Target: Acyl-(Acyl-carrier-protein)--UDP-N-acetylglucosamine O-acyltransferase, bacterial

Target sequence: MTVMGDHNLLMAYVHIAHNCQLGDHVIVANSTGLAGHVHVEDYAIISPLSGVHQFCRIGAHAMVGGASAVVKDIPPYTIANGNRATLFGLNLIGLQRRNFPERSIAALKHAYRIIFRSDLLLEEALVKAAEDVEDCPEKRHFIDFIQKSKRSICR

Starting binder, a minibinder of 86 residues: MVARVSKNILFQVNEEDNGIVVYDEKTDTWFPFPNSEGNLEEIVEKVSKEVSGLDDLSNEEKVKKVLSLLKSYGATLKASFIIGAQ

The predicted pose of the binder on its target:
């Protein structure tokens, strides 16, 4: 069964398949399709003409650019685009517009660099980020989301 | 880094990915330039300076000028996307 929370915006010609889970304040823009068992966390935005492969997760406050094919999990607080989608940084404008603390944004930048832009293996990077990055709820969610990824994480 | 370069135009610089996002607040449109070459802060300063005081231009004309300048510095625009409804 597909379930969703409140304050979501589903634009024209959106298809949401079976067993999806959408949080609150999600935007799924024109002609985007979510395959089965997709999970979209709060405040994520999926731009028009995109497709999200079954079992993928889209993290909180993530932004998926137009005409993207998402085949791996998208970490929270990031921007992804392309076919096949890849990351290009944090969603800084979105985080600032929603008044995230500067400490949280700095922590996320630090974690992103360690996990996605270092020479460390993923398991080593996750341990290093947990130890070295200033603690905050957003850093904990960022790391926890990546640790629990079953489809592999978008890079 | 997020910097305002004009009334409705923001830049986001993604140092870790060497990329720039241009955001037009008036139309809620994002213009991603991944893997930009050169010094991103210097590029933002140059573009800000060149579009500063162009009050005779419409917001759309300013956006086009910004995108043109970024392309002249070697950046490649990926597909743009609109988030909000007008």
């Amino acid at each position: 069964m597909t379930v969703m929370g409140d304050h979501n915006l589903l634009m024209a010609y959106v298809h949401i398949a079976h067993n999806c889970q959408l949080g609150d304040h999600v935007i799924v823009a024109n002609s985007t399709g979510l395959a089965g068992h997709v999970h979209v966390e709060d405040y994520a935005i999926i731009s028009p003409l995109s497709g999200v492969h079954q079992f993928c997760r889209i993290g909180a406050h993530a932004m998926v650019g137009g005409a993207s094919a998402v085949v791996k999990d998208i970490p929270p607080y990031t921007i992804a685009n392309g076919n096949r989608a890849t990351l290009f940084g944090l969603n800084l404008i979105g985080l600032q517009r929603r008044n995230f603390p500067e400490r949280s944004i700095a922590a996320l930048k630090h974690a992103y660099r360690i996990i996605f832009r270092s020479d460390l293996l993923l398991e080593e990077a996750l341990v290093k980020a947990a130890e070295d990055v200033e603690d905050c709820p957003e850093k904990r969610h960022f790391i926890d989301f990546i640790q629990k990824s079953k489809r592999s994480i978008c890079r | 880094m997020v910097a305002r370069v004009s009334k409705n135009i923001l830049f986001q610089v993604n140092e870790e990915d060497n990329g720039i996002v241009v955001y037009d607040e008036k139309t809620d449109t994002w213009f991603p330039f991944p893997n930009s070459e050169g010094n991103l802060e210097e590029i933002v300063e140059k573009v800000s300076k060149e579009v500063s005081g162009l009050d005779d231009l419409s917001n759309e004309e300013k956006v086009k000028k910004v995108l043109s300048l970024l392309k002249s510095y070697g950046a490649t625009l990926k597909a743009s996307f609109i988030i909000g409804a007008q």

Everything below, from the structures to whether a swap helped or hurt binding, was predicted by computation, and no measurement has confirmed it.

## Round 1: Q12Y + D17V

This pair ranked far lower than the starting design, a large predicted loss, so the start remained the best design so far. Q12 sits on the binder's second strand, where its side chain hydrogen-bonded to the backbone of the target's L90, L92 and I93 and also lay against L92 and I93. D17, in a loop, touched F88 and Y112, hydrogen-bonded to Y112 and the backbone of G89, and formed a salt bridge with R117. The model of the double variant was too uncertain for its new contacts to be read. Tyrosine is bulkier than glutamine, and valine can't replace aspartate's charge, so either swap may have contributed.

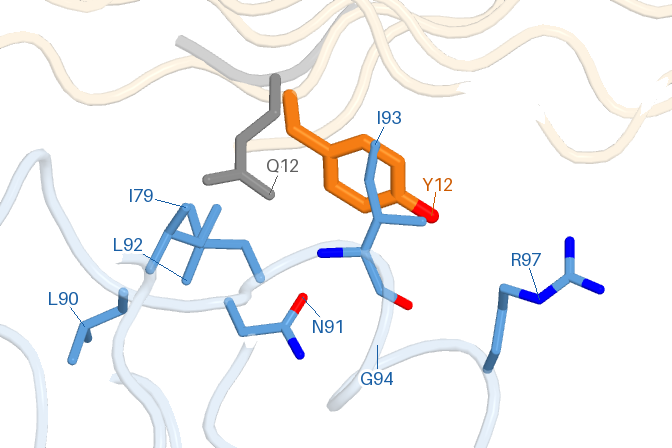
Close-up of Q12Y laid onto the earlier design's pose, with the old side chain gray, the new one orange and target residues blue, among them L90, L92 and I93. In every panel, a dashed line is a polar contact in that particular model; the text follows the consensus of the predictions, so the two can differ.

## Round 2: K78P

Swapping K78 for proline left the predicted ranking about level, and the swap was not carried forward. This position is on the binder's fifth strand, and both lysine and proline only grazed the target's N81. The neighbors shifted a little: the binder's S80 gained hydrogen bonds to N81 and the backbone of G66, while F81 lost G66 and I83 lost M63. These small gains and losses may simply have offset one another.

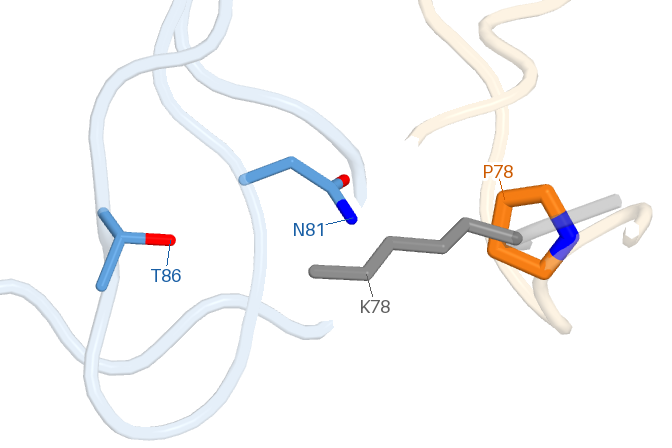
Close-up of K78P, with the target's N81 and T86 drawn.

## Round 3: I82V + I83F

No real change was predicted here either, and the start stayed in place. I82, at the end of strand five, had only a marginal contact with the target's P48, and valine had an equally slight one with S47. Next door, I83 had packed against I45 and M63; phenylalanine reached I27, I45 and S47, but only lightly. The binder's W30 also lost its contact with I93. The extra bulk at 83 evidently didn't turn into firmer packing, though the contacts don't explain why the lost ones cost so little.

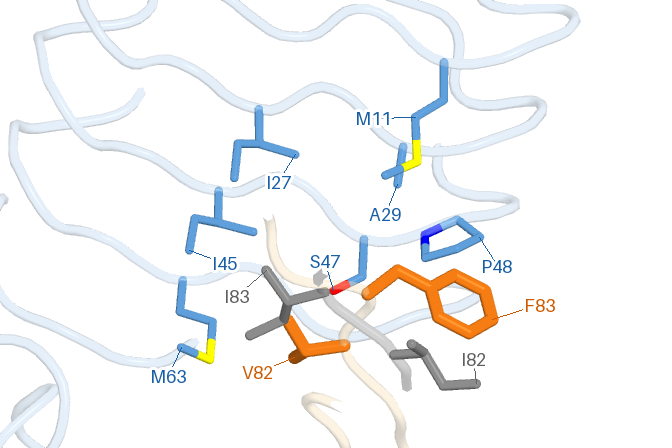
Close-up of I82V and I83F, with target residues including I45, S47, P48 and M63.

## Round 4: F81W

F81W ranked higher, a plain predicted gain, and became the best design so far. On strand five, F81 had rested against S47, M63, G65 and G66 in the target's loops. Tryptophan kept S47 and both glycines, gave up M63, reached N81 and added a hydrogen bond to S47. The likely reason is that tryptophan offers a large aromatic surface like phenylalanine's, plus a polar group that can hydrogen-bond. As the only swap in the round, it can be credited with the gain.

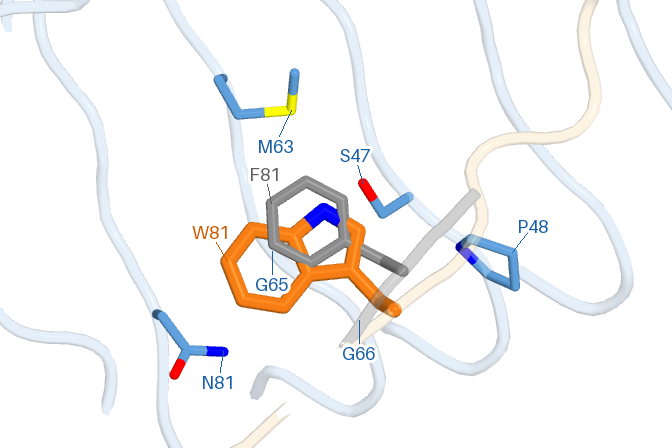
Close-up of F81W, with the target's S47, P48, M63, G65, G66 and N81 drawn.

## Round 5: P32L + L57K

Added to F81W, this pair ranked far higher, a large predicted gain, and both swaps were carried forward. P32, on strand four, had touched only the target's F88; leucine covered both F88 and N81. L57 lies in a loop away from the target, and lysine there made no steady contact either. Elsewhere in the binder, V21 picked up I93, K78 picked up F88, and W81 regained M63. Leucine's larger, flexible greasy side chain plausibly suits F88, but the two swaps were never separated, so the credit can't be assigned.

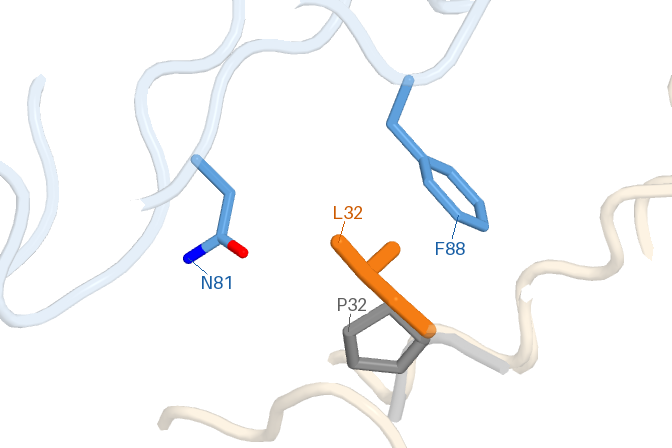
Close-up of P32L, with the target's N81 and F88 drawn.

## Round 6: S6A

Against that new best design, S6A came out about even and was not kept. S6 is on strand one and had no steady contact with the target, and neither did the alanine. With nothing at the interface altered, a flat result is what one would expect.

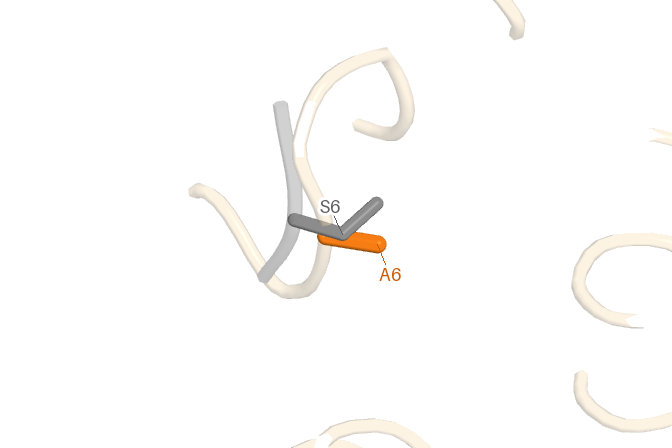
Close-up of S6A, where no target residue is close enough to be drawn.

## Round 7: Q12E + K78I

This combination ranked lower, a plain predicted loss, and the best design so far stood. Glutamate at 12 still lay against L92 and I93 and hydrogen-bonded to their backbone, but lost the bond to L90's backbone. At 78, isoleucine gave up lysine's packing on F88 and only brushed N81. The binder's N14 also lost its hydrogen bond to F88's backbone. New contacts from D17 to R117 and from Y23 to R97 didn't make up the difference. Lost polar contacts along the target's F88–I93 stretch may be part of the cause, but the round doesn't say which swap mattered more.

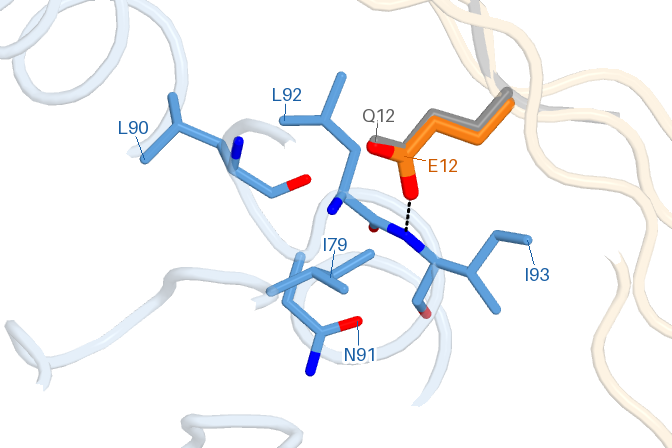
Close-up of Q12E, with the target's I79, L90, N91, L92 and I93 drawn.

## Round 8: Q12E + V21A

Here glutamate returned at 12 with a different partner, and the predicted ranking hardly moved; neither swap was kept. E12 made the same contacts as in round 7. On strand three, alanine held V21's contact with F88 but lost I93, as its smaller size would suggest. N14 exchanged its hydrogen bond to F88's backbone for one to L90's and packed on F88 and G89, which may have compensated. K78 lost F88 here too, so that loss alone is a weak explanation for round 7.

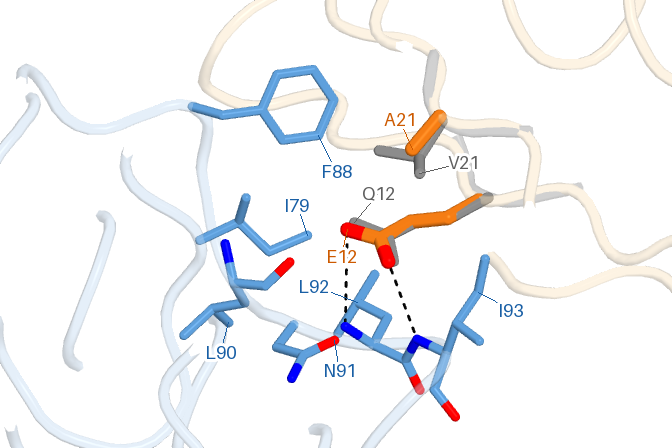
Close-up of Q12E and V21A, with target residues including F88, L90, L92 and I93.

## Round 9: E16D + I82M

The two swaps together made no clear predicted difference, and the best design so far was unchanged. E16, in a loop, had packed on the target's R113; the shorter aspartate turned to R117 instead and formed a salt bridge with it. At the same time D17 lost its own salt bridge to R117, so one acidic residue seems to have stood in for the other. M82, like I82, barely met P48.

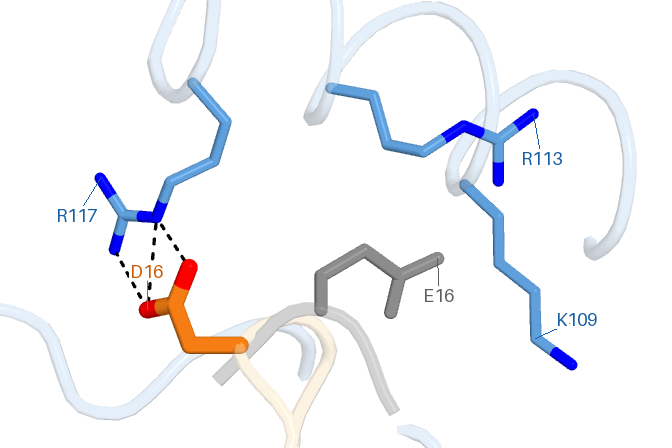
Close-up of E16D, with the target's K109, R113 and R117 drawn.

## Round 10: D17G

Removing D17's side chain altogether also left the ranking about where it was, and the swap was dropped. The aspartate had touched Y112 and bridged to R117; glycine made no steady contact. Its loop neighbors E15 and E16 took up contacts with Y112, which may have cushioned the loss. The result also hints that losing D17's contacts was not the main problem in round 1, although valine is not glycine.

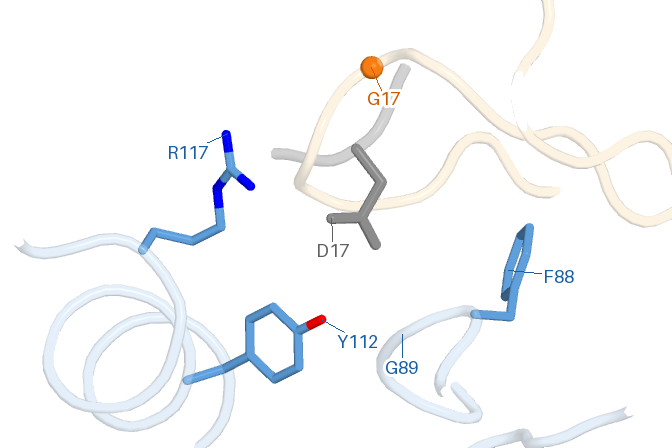
Close-up of D17G, with the target's F88, G89, Y112 and R117 drawn.

## Round 11: M1W + E25A

This pair ranked far lower, a large predicted loss, and was rejected. At the start of strand one, tryptophan had the same faint contacts with L92 and K109 as M1. E25, in a loop, had both packed on the target's R97 and formed a salt bridge with it, and alanine kept neither. Losing a charge pair with R97 is the more visible damage, though M1W was never tested alone.

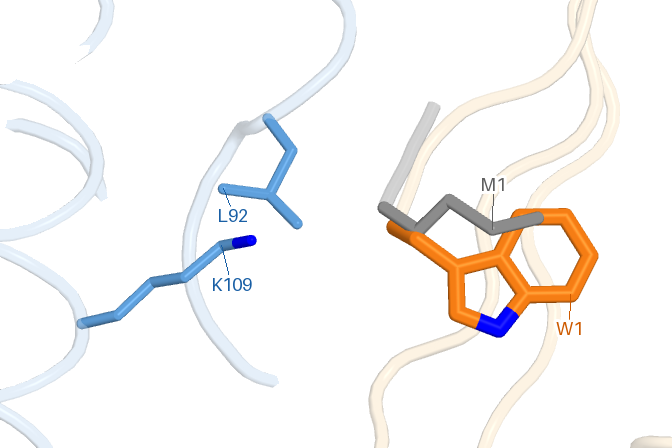
Close-up of M1W, with the target's L92 and K109 drawn.

## Round 12: I82M

On its own, I82M was predicted to be neutral and was not carried forward. Both side chains only skimmed P48. K78 lost its contact with F88, again without a visible penalty. A position this marginal to the interface probably has little influence on the ranking.

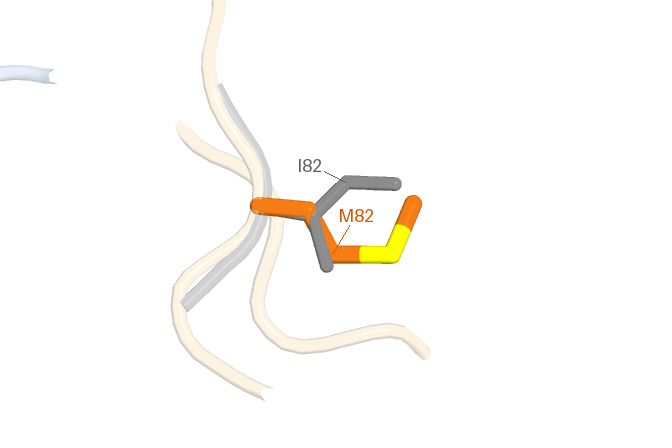
Close-up of I82M, where no target residue is close enough to be drawn.

## Round 13: L10V + V21D

The prediction fell sharply for this pair, which ranked far below the best design so far. On strand two, the smaller valine kept L10's contact with I93 but lost R97. On strand three, V21 had packed on F88 and I93, while aspartate only grazed I79 and F88. A charged group beside these greasy target residues is a likely cause, but L10V may share the blame.

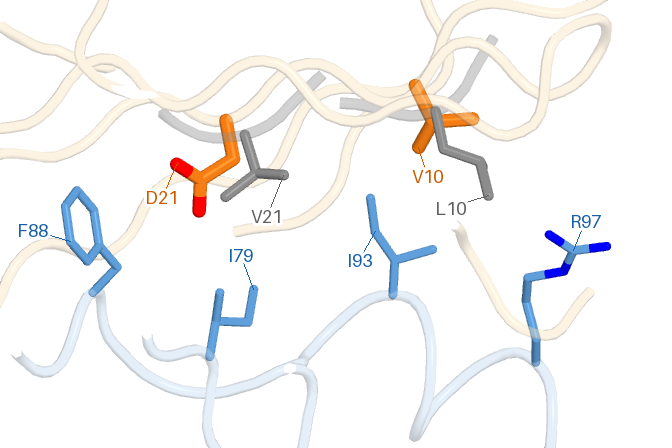
Close-up of L10V and V21D, with the target's I79, F88, I93 and R97 drawn.

## Round 14: N14K

This single swap brought a large predicted loss, and asparagine was retained. N14, on strand two, hydrogen-bonded to the backbone of F88; lysine made no steady contact. E15 gained a salt bridge with K109, which evidently wasn't enough. Lysine's length and positive charge probably fit poorly where the target also presents K109, R113 and R117.

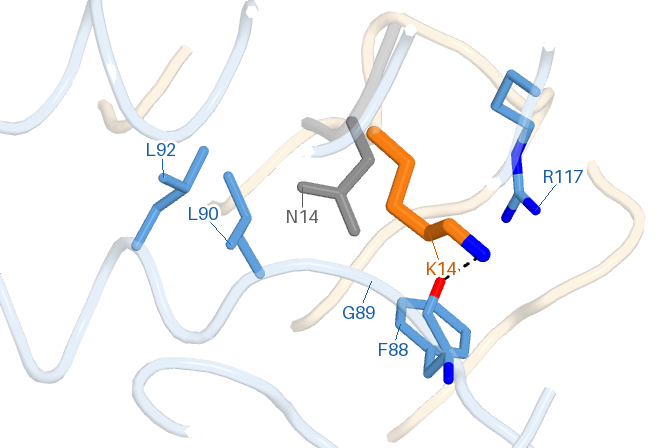
Close-up of N14K, with the target's F88, G89, L90, L92 and R117 drawn.

## Round 15: Q12K + E25N

These swaps also ranked far lower, and neither was kept. K12 still lay against L92 and I93 but lost all three hydrogen bonds to the target's backbone. N25 kept a hydrogen bond to R97 but, being uncharged, not the salt bridge. Either loss could matter, and the pair can't separate them.

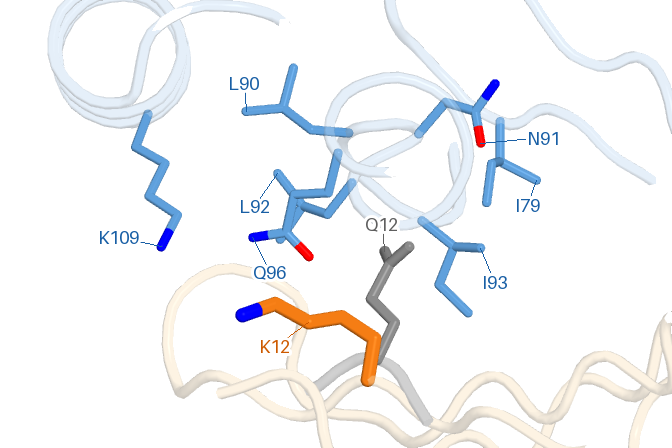
Close-up of Q12K, with target residues including L90, L92, I93, Q96 and K109.

## The overall best

The design from round 5, carrying F81W, P32L and L57K, finished as the overall best and ranked far higher than the start, with a confidently modelled interface.

Final binder: MVARVSKNILFQVNEEDNGIVVYDEKTDTWFLFPNSEGNLEEIVEKVSKEVSGLDDKSNEEKVKKVLSLLKSYGATLKASWIIGAQ

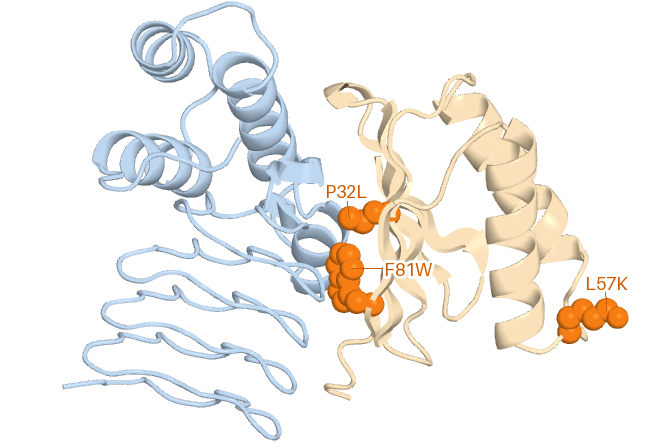
The whole final complex, with the target pale blue, the binder pale orange and the side chains that differ from the start shown as orange spheres.

## What this target wants from a binder

The predictions favor a greasy surface over F88 and I93, edged with well-placed polar and acidic groups. Position 81 does best with a large aromatic that can also hydrogen-bond: tryptophan beat phenylalanine on its own. Leucine at 32 looks favorable over F88 and N81, though it arrived with L57K. Position 21 should stay greasy; alanine was tolerated alongside Q12E, while aspartate appeared in a round that fell sharply.

Strand two needs neutral polar side chains that reach the target's backbone. N14 is the clearest case, since lysine alone was costly. Glutamine is the safest choice at 12: glutamate gave mixed results, and tyrosine and lysine each featured in large losses, always with a partner swap. An acidic residue at 25, facing R97, also looks worth keeping, though both replacements were tested in pairs. D17's salt bridge to R117, by contrast, seems dispensable, and positions 6 and 82 have little influence. Above all, avoid putting charge against the greasy patch or lysine at position 14.